The target is a DUF4440 domain-containing protein from Brevundimonas.

Target sequence: MSLAALTAVALLAAPPELQAAPFPTPPQALPAPATAGQCRPDPASAETPEALARRFHDIAFQQDIEAMAALLAPGAVLLNAHDDFRMSDTDFLSLLGVGRAGRTEIVQTLTSGAAAVLRERTATGGEILLVVQTDGGCVTGVTSFYD

Starting minibinder: SKANKQMREFVRIVKKIKRNPDSPPTAEDVPELFEIMKSLLPDKAKKTTPEINELKRRAEEIIQKAKTDPGGLKEALELAVRLFFFLFFPFDIQ

Predicted starting complex, target first:
């Protein structure tokens, strides 16, 4: 047996035994809506970062969970910069399934490379900045700033 | 990091409630979410703006109604998540 054969056996002896659980879990009682980002980045995509950011904005207000999951890449990070708090795509979609984001007016957009910045204003004059990072037609990150 | 723990606890409780779709939120679960929301208001950005005060007033009203009418607990849960999104993405409240 060559050393390569022993290495292959060692890799097989440590399979991904963390397949969800060591014990079978019972089926979930409710059918899960879209629970994770499903957007696969495509280098040939012609979608601009600004278009993707505007879709994120609209979809979050509409509480359209399936559209949001189709927009987010798997593992997208949503960050509140003020509190240095990170949510995963799965956490964000779970919350969006319960309640919607509020509506704002986009008053300015900027782009830089694969990112877009939305400057947004509330009805009472509050200001928000959203930095939306994109890759291949998918949203990969959203960072919020507010005053 | 204290805010991080509280935001994660909020998310955990919402996800726990969602795992039981045929059971409405209890009168205990929703007030716990609002207590977490109260403690999440940061001192540096602590605003007594009309929007935050109105949301607090509406939340208290809905919680009181839910004590005598369980149908209001779903609306209170939705408001709690909208308050969470307000802190996370300070959007307009409607």

All structures and binding outcomes here are computed predictions, not measurements.

Do N4Q and F85I reduce the binder's affinity for the target?

Result: Yes, predicted affinity falls sharply. In the starting design, binder N4 in helix 1 hydrogen-bonds to the backbone of target D84, while binder F85 in helix 5 rests among target F92, L95, L96, R100 and A101. The candidate has no reliable pose. Isoleucine may fill this largely hydrophobic site less well than a flat ring, but N4Q could also contribute.

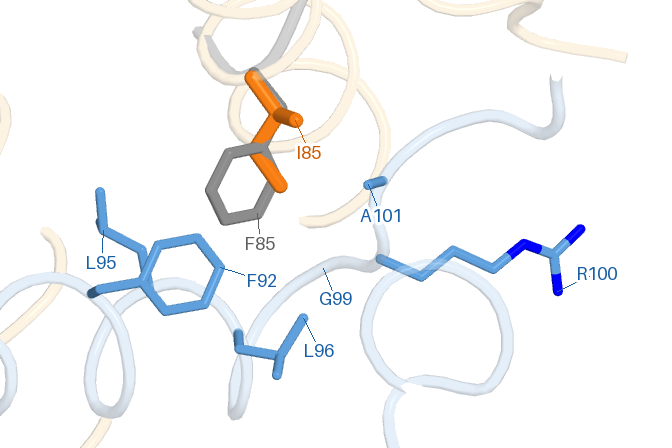
F85I overlaid on the earlier pose, with the old side chain gray, the new one orange, and target residues including F92, L95 and L96 blue. Each close-up shows one of several predicted models, with close polar atoms joined by dashes; some don't hold up in repeat predictions, and the text doesn't count them.

Is binding gained or reduced with N20S and F89M?

Result: Reduced, and greatly so in the prediction. Binder N20 is a loop residue with no lasting contact, whereas binder F89 in helix 5 lies against target L78, F92, L130 and S144. The candidate cannot be placed with confidence. Trading a rigid ring for flexible methionine is the likelier cause, though the mutations are not tested separately.

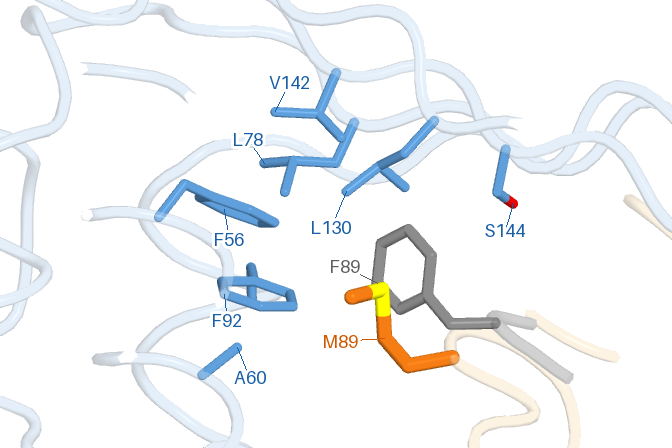
F89M with target L78, F92, L130 and S144.

How do F88M and F91L change affinity for the target?

Result: They probably lower it a great deal. Binder F88 in helix 5 presses against target L79, N80, F85 and M87, and its backbone hydrogen-bonds to target S144. Binder F91, in the following loop, touches target A101 and G102. With both rings replaced, no dependable pose emerges. Hydrophobicity alone may not be enough at one or both sites.

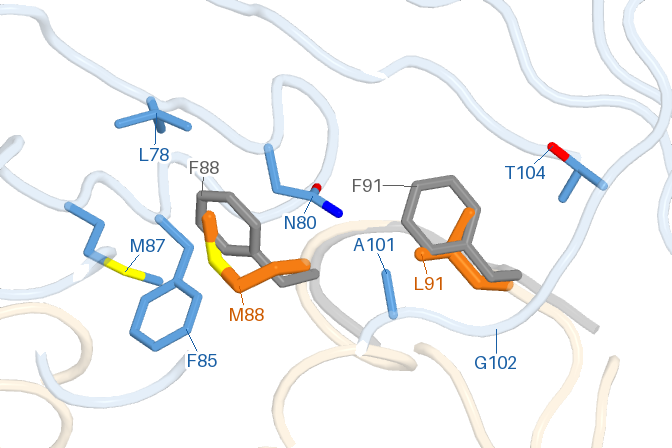
F88M and F91L with target N80, F85, M87, A101 and G102.

Are P24Y and K56V likely to strengthen binding?

Result: Yes, the predicted gain is large. Neither binder position, 24 in a loop or 56 in helix 4, holds a steady contact before or after. Some contacts elsewhere even disappear, including that of binder E51 with target T124, so the contacts do not explain the gain. This candidate becomes the working design, carrying both mutations forward.

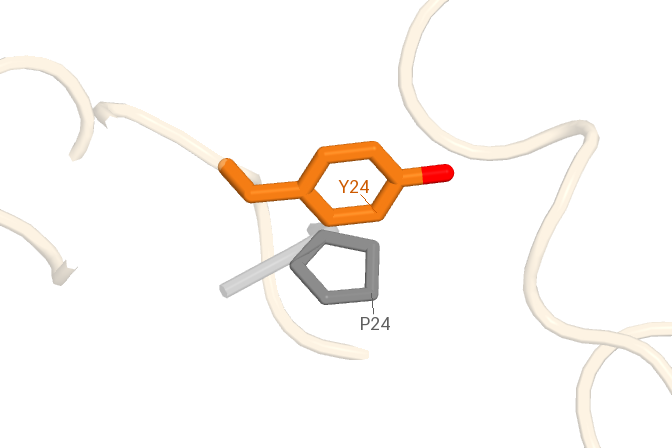
P24Y, with no target residue near enough to draw.

How's binding affected by F84P?

Result: Negatively, by a wide predicted margin. Binder F84 in helix 5 covers target F85, M87 and L95, and with proline the pose becomes uncertain. Proline removes the ring and lacks the backbone NH that a helix uses for hydrogen bonding, so lost packing and a distorted helix are both plausible. The working design keeps F84.

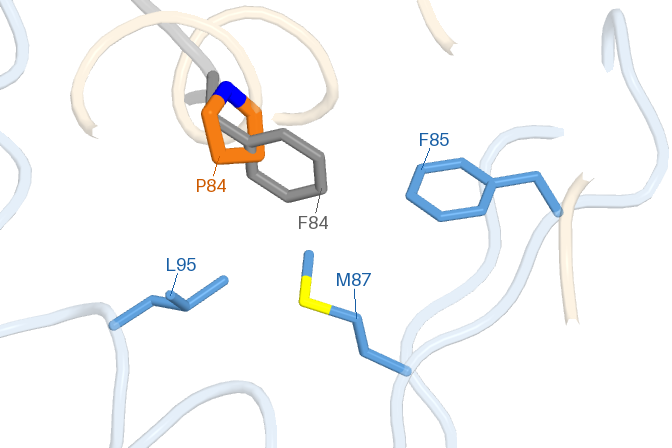
F84P with target F85, M87 and L95.

Do F85I and D92N compromise recognition of the target?

Result: Yes, predicted recognition is badly compromised. Binder F85 reaches target F92, L95, L96 and G99 through A101, but isoleucine only grazes L95 and G99. In the binder's terminal loop, D92 lies against target R103, while N92 instead meets target G102 and forms a backbone hydrogen bond with it. Both candidates carrying F85I fare poorly, which points toward a need for the ring, although each has a second mutation.

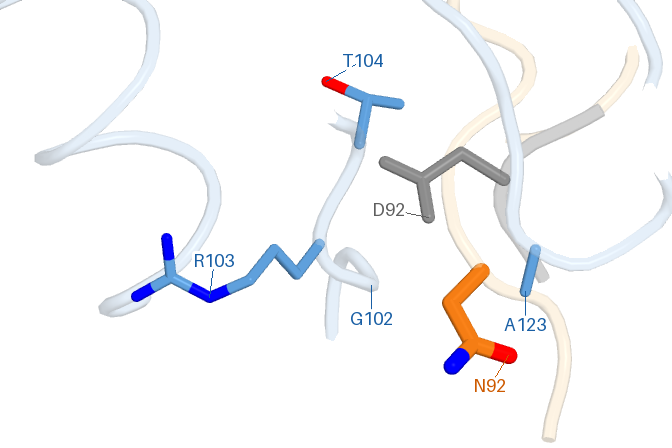
D92N with target G102, R103, T104 and A123.

Do I13Y and D92G reduce the binder's affinity for the target?

Result: Yes, computed affinity drops steeply. Binder I13 in helix 1 has no regular contact with the target, and D92G removes the acidic side chain beside target R103. No trustworthy pose remains. Tyrosine might disturb the binder's own packing, or glycine might loosen its tail; this pair cannot tell us which.

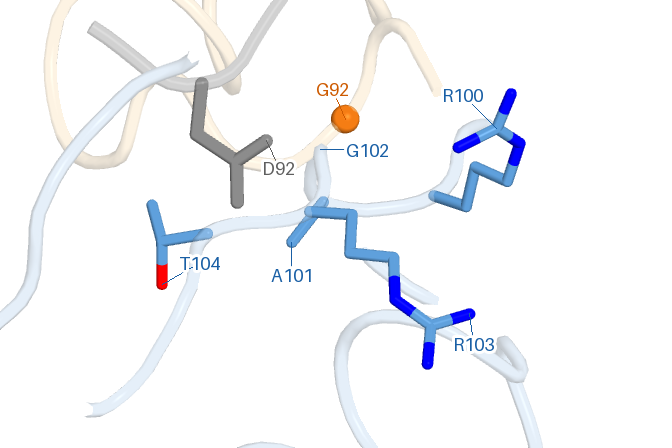
D92G overlaid on the earlier pose, with target R100 through T104.

Is binding gained or reduced with V81A?

Result: Reduced, heavily, according to the prediction. Binder V81 in helix 5 fits against target L95, V98 and G99, and the alanine version finds no convincing pose. Alanine suits helices well, so the missing hydrophobic bulk is the likely explanation. Even a small side chain can matter greatly.

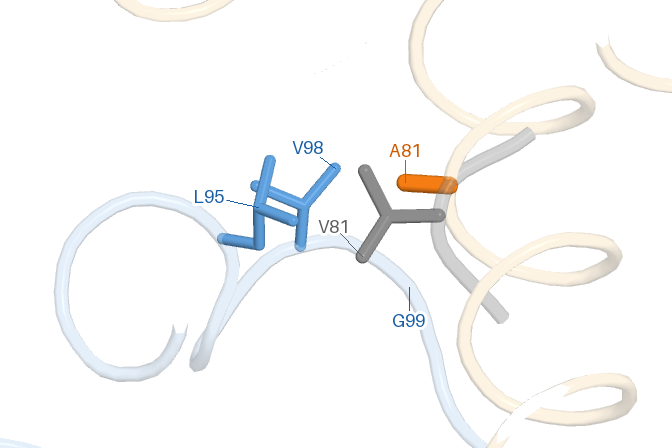
V81A with target L95, V98 and G99.

How do F10Y and D92L change affinity for the target?

Result: They probably lower it substantially. Binder F10 in helix 1 touches target L95, and binder D92 adjoins target R103. The candidate's placement is unresolved. A hydroxyl may be unwelcome in hydrophobic surroundings, and leucine cannot complement arginine's charge, but neither effect is isolated.

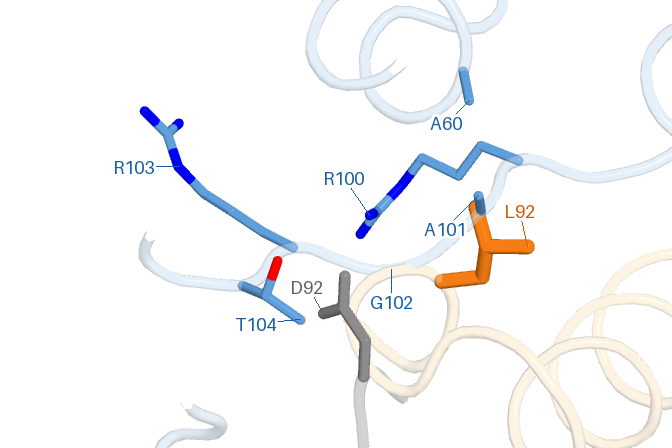
D92L overlaid on the earlier pose, with target A101, G102 and R103.

Are F10V and V11H likely to strengthen binding?

Result: No, they probably weaken it severely. These helix 1 neighbors on the binder meet target L95 and D91, respectively, and the mutated pair yields no credible pose. One side chain shrinks while the other becomes larger and more polar, which may spoil the fit of the helix.

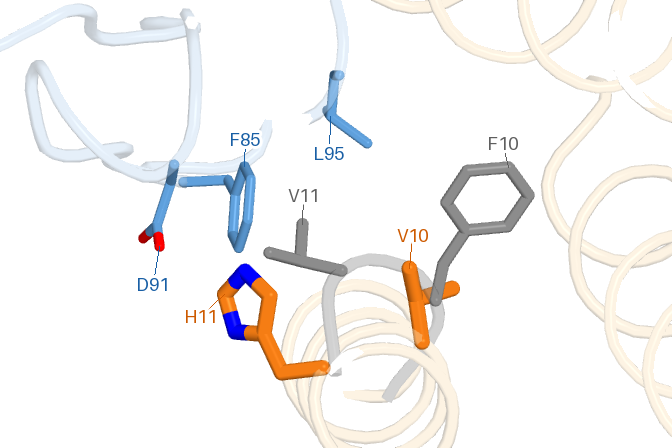
V11H and F10V overlaid on the earlier pose, with target F85, D91 and L95.

How's binding affected by R8K, V14K, L77V and F88S?

Result: Negatively, with a large predicted loss. In the binder's helix 1, R8 leans on target F85, and V14 on target L95 and V98. In helix 5, L77 also meets target V98, and F88 spans target L78, L79, N80 and M87. The candidate has no well-defined pose. Adding a charge to a hydrophobic patch and swapping a ring for serine both look costly, though no single mutation can be blamed.

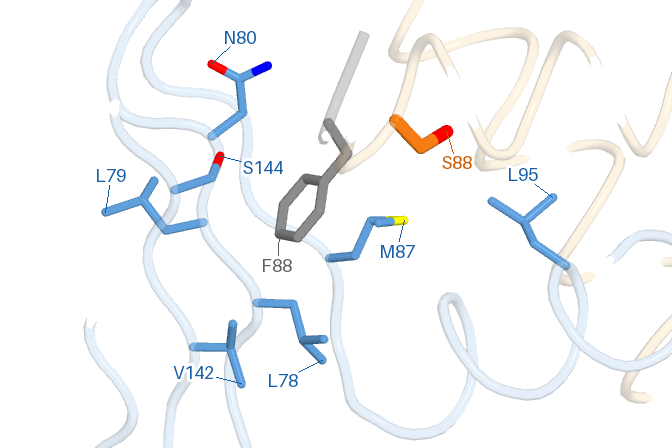
F88S overlaid on the earlier pose, with target L78, L79, N80 and M87.

Does F91G compromise recognition of the target?

Result: No, predicted recognition improves. In the working design, the ring of binder F91 only brushes target T122 and I128. Glycine likewise makes just faint contact, with target G102 through T104 and T122. Next door, however, binder D92 gains contact with target T122 and A123, including a hydrogen bond to the A123 backbone. Removing an underused ring may let the tail settle better. F91G joins the working design.

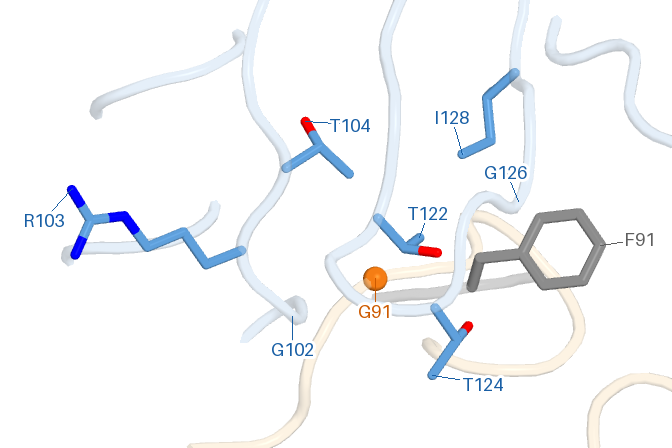
F91G with target G102, R103, T104, T122 and I128.

Do K18L, T49N, K74Y and P90Q reduce the binder's affinity for the target?

Result: No, predicted affinity increases. At the end of the binder's helix 1, L18 gives up lysine's hydrogen bond to the backbone of target S94, but keeps touching target S94 and V98 and adds L30, a suitable partner for leucine. Binder N49 in a loop and Y74 in helix 5 reach target T124 and P26, respectively, where their predecessors had no steady contact. Binder Q90 lies against the polar target residues T104 and T122, whereas proline met I128 and Y146.

The pose also shifts: binder V11 gains target L95, while binder K44 loses a salt bridge to target D83. Broader coverage may explain the improvement, but the credit belongs to the set, and all four mutations enter the working design.

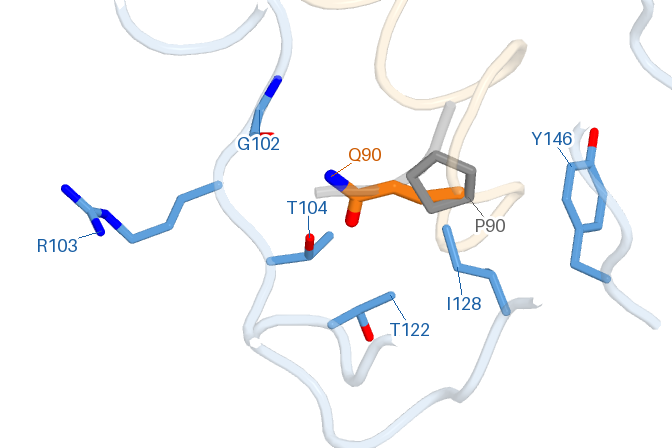
P90Q, with the old binder overlaid on the new pose, beside target T104, T122, I128 and Y146.

Is binding gained or reduced with P21L and Y74H?

Result: Reduced, and the modelled loss is large. Binder loop position 21 only skims target L30 with either side chain. Binder Y74 rests on target P26, whereas histidine meets target L6 and F23 in a shifted pose, and binder A3, K15 and F86 lose packing contacts. Aromatic rings often stack well on proline, so losing that pairing may matter, as may losing the rigidity of binder P21.

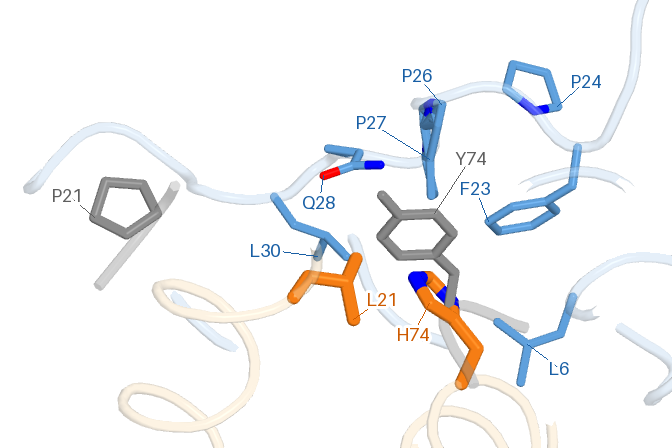
Y74H and P21L with target L6, F23, P26 and L30.

How do V14R and L77Y change affinity for the target?

Result: They probably lower it dramatically. Binder V14 and L77 sit against target L95 and V98, respectively, and with these larger replacements the pose is in doubt. As with V14K, a positive charge arrives at a hydrophobic patch, though again in company: tyrosine could also crowd the site.

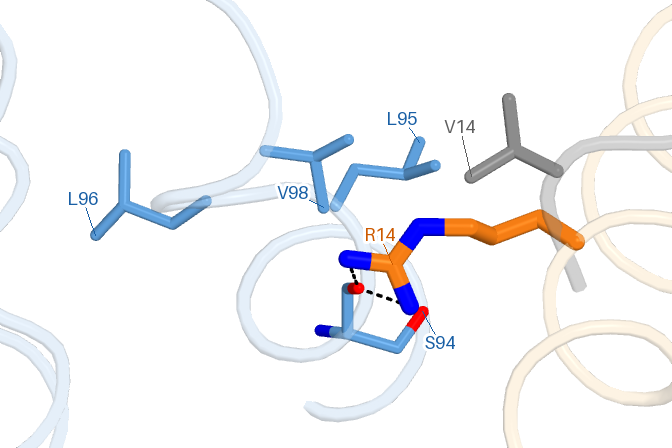
V14R with target S94, L95, L96 and V98.

Are Y24S, V81N, F88L and G91W likely to strengthen binding?

Result: No, they probably weaken it greatly. Binder Y24 and G91 make only glancing contacts, the first with target P24 and T25, the second with target Y146. Binder V81 and F88 are much more engaged, around target L95 and N80, respectively. No secure pose is found. Polar asparagine at 81, a lost ring at 88 and renewed bulk at 91 could each contribute.

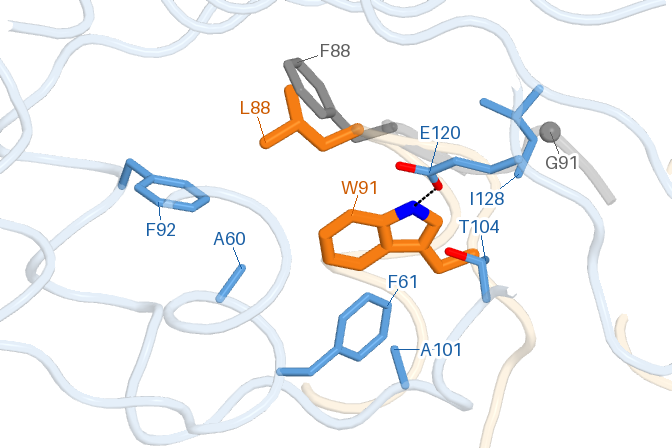
F88L and G91W with target F61, F92, A101, T104 and I128.

The best design overall carries K18L, P24Y, T49N, K56V, K74Y, P90Q and F91G. It has a confidently modelled interface and is predicted to bind far better than the start.

Final sequence: SKANKQMREFVRIVKKILRNPDSYPTAEDVPELFEIMKSLLPDKAKKTNPEINELVRRAEEIIQKAKTDPGGLYEALELAVRLFFFLFFQGDIQ

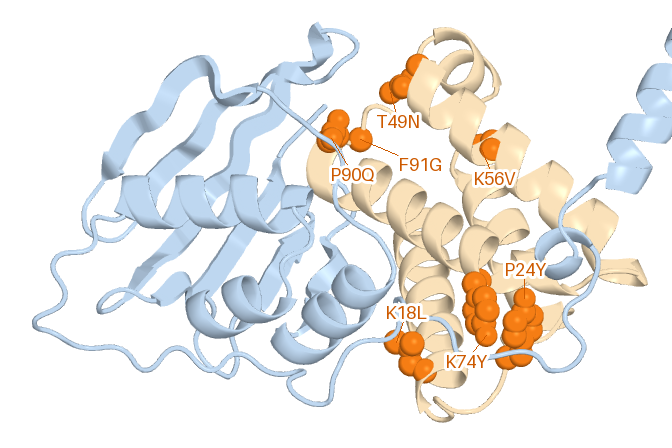
The whole final complex, with the target pale blue, the binder pale orange, and side chains that differ from the start as orange spheres.

What does this target want from a binder? The predictions favor a hydrophobic helix 5, with valine at 81 against target L95 and V98, and phenylalanines at 84, 85, 88 and 89 covering the surface around target F85, M87, F92, L95 and L130. The evidence is most direct for binder V81 and F84, each mutated alone. The backbone of binder F88 also hydrogen-bonds to target N80 and S144. Alongside, the predictions favor nonpolar binder residues at 11, 14, 18 and 77 facing target L95 and V98, with binder K15 forming a salt bridge to target D91.

At the binder's margins, glycine is favored over phenylalanine at 91. Y24 with V56, and L18 with N49, Y74 and Q90, are supported only as groups. The changes to avoid, on these predictions, are shrinking the central hydrophobic side chains, putting proline at 84, and introducing charged or polar groups against target L95 and V98.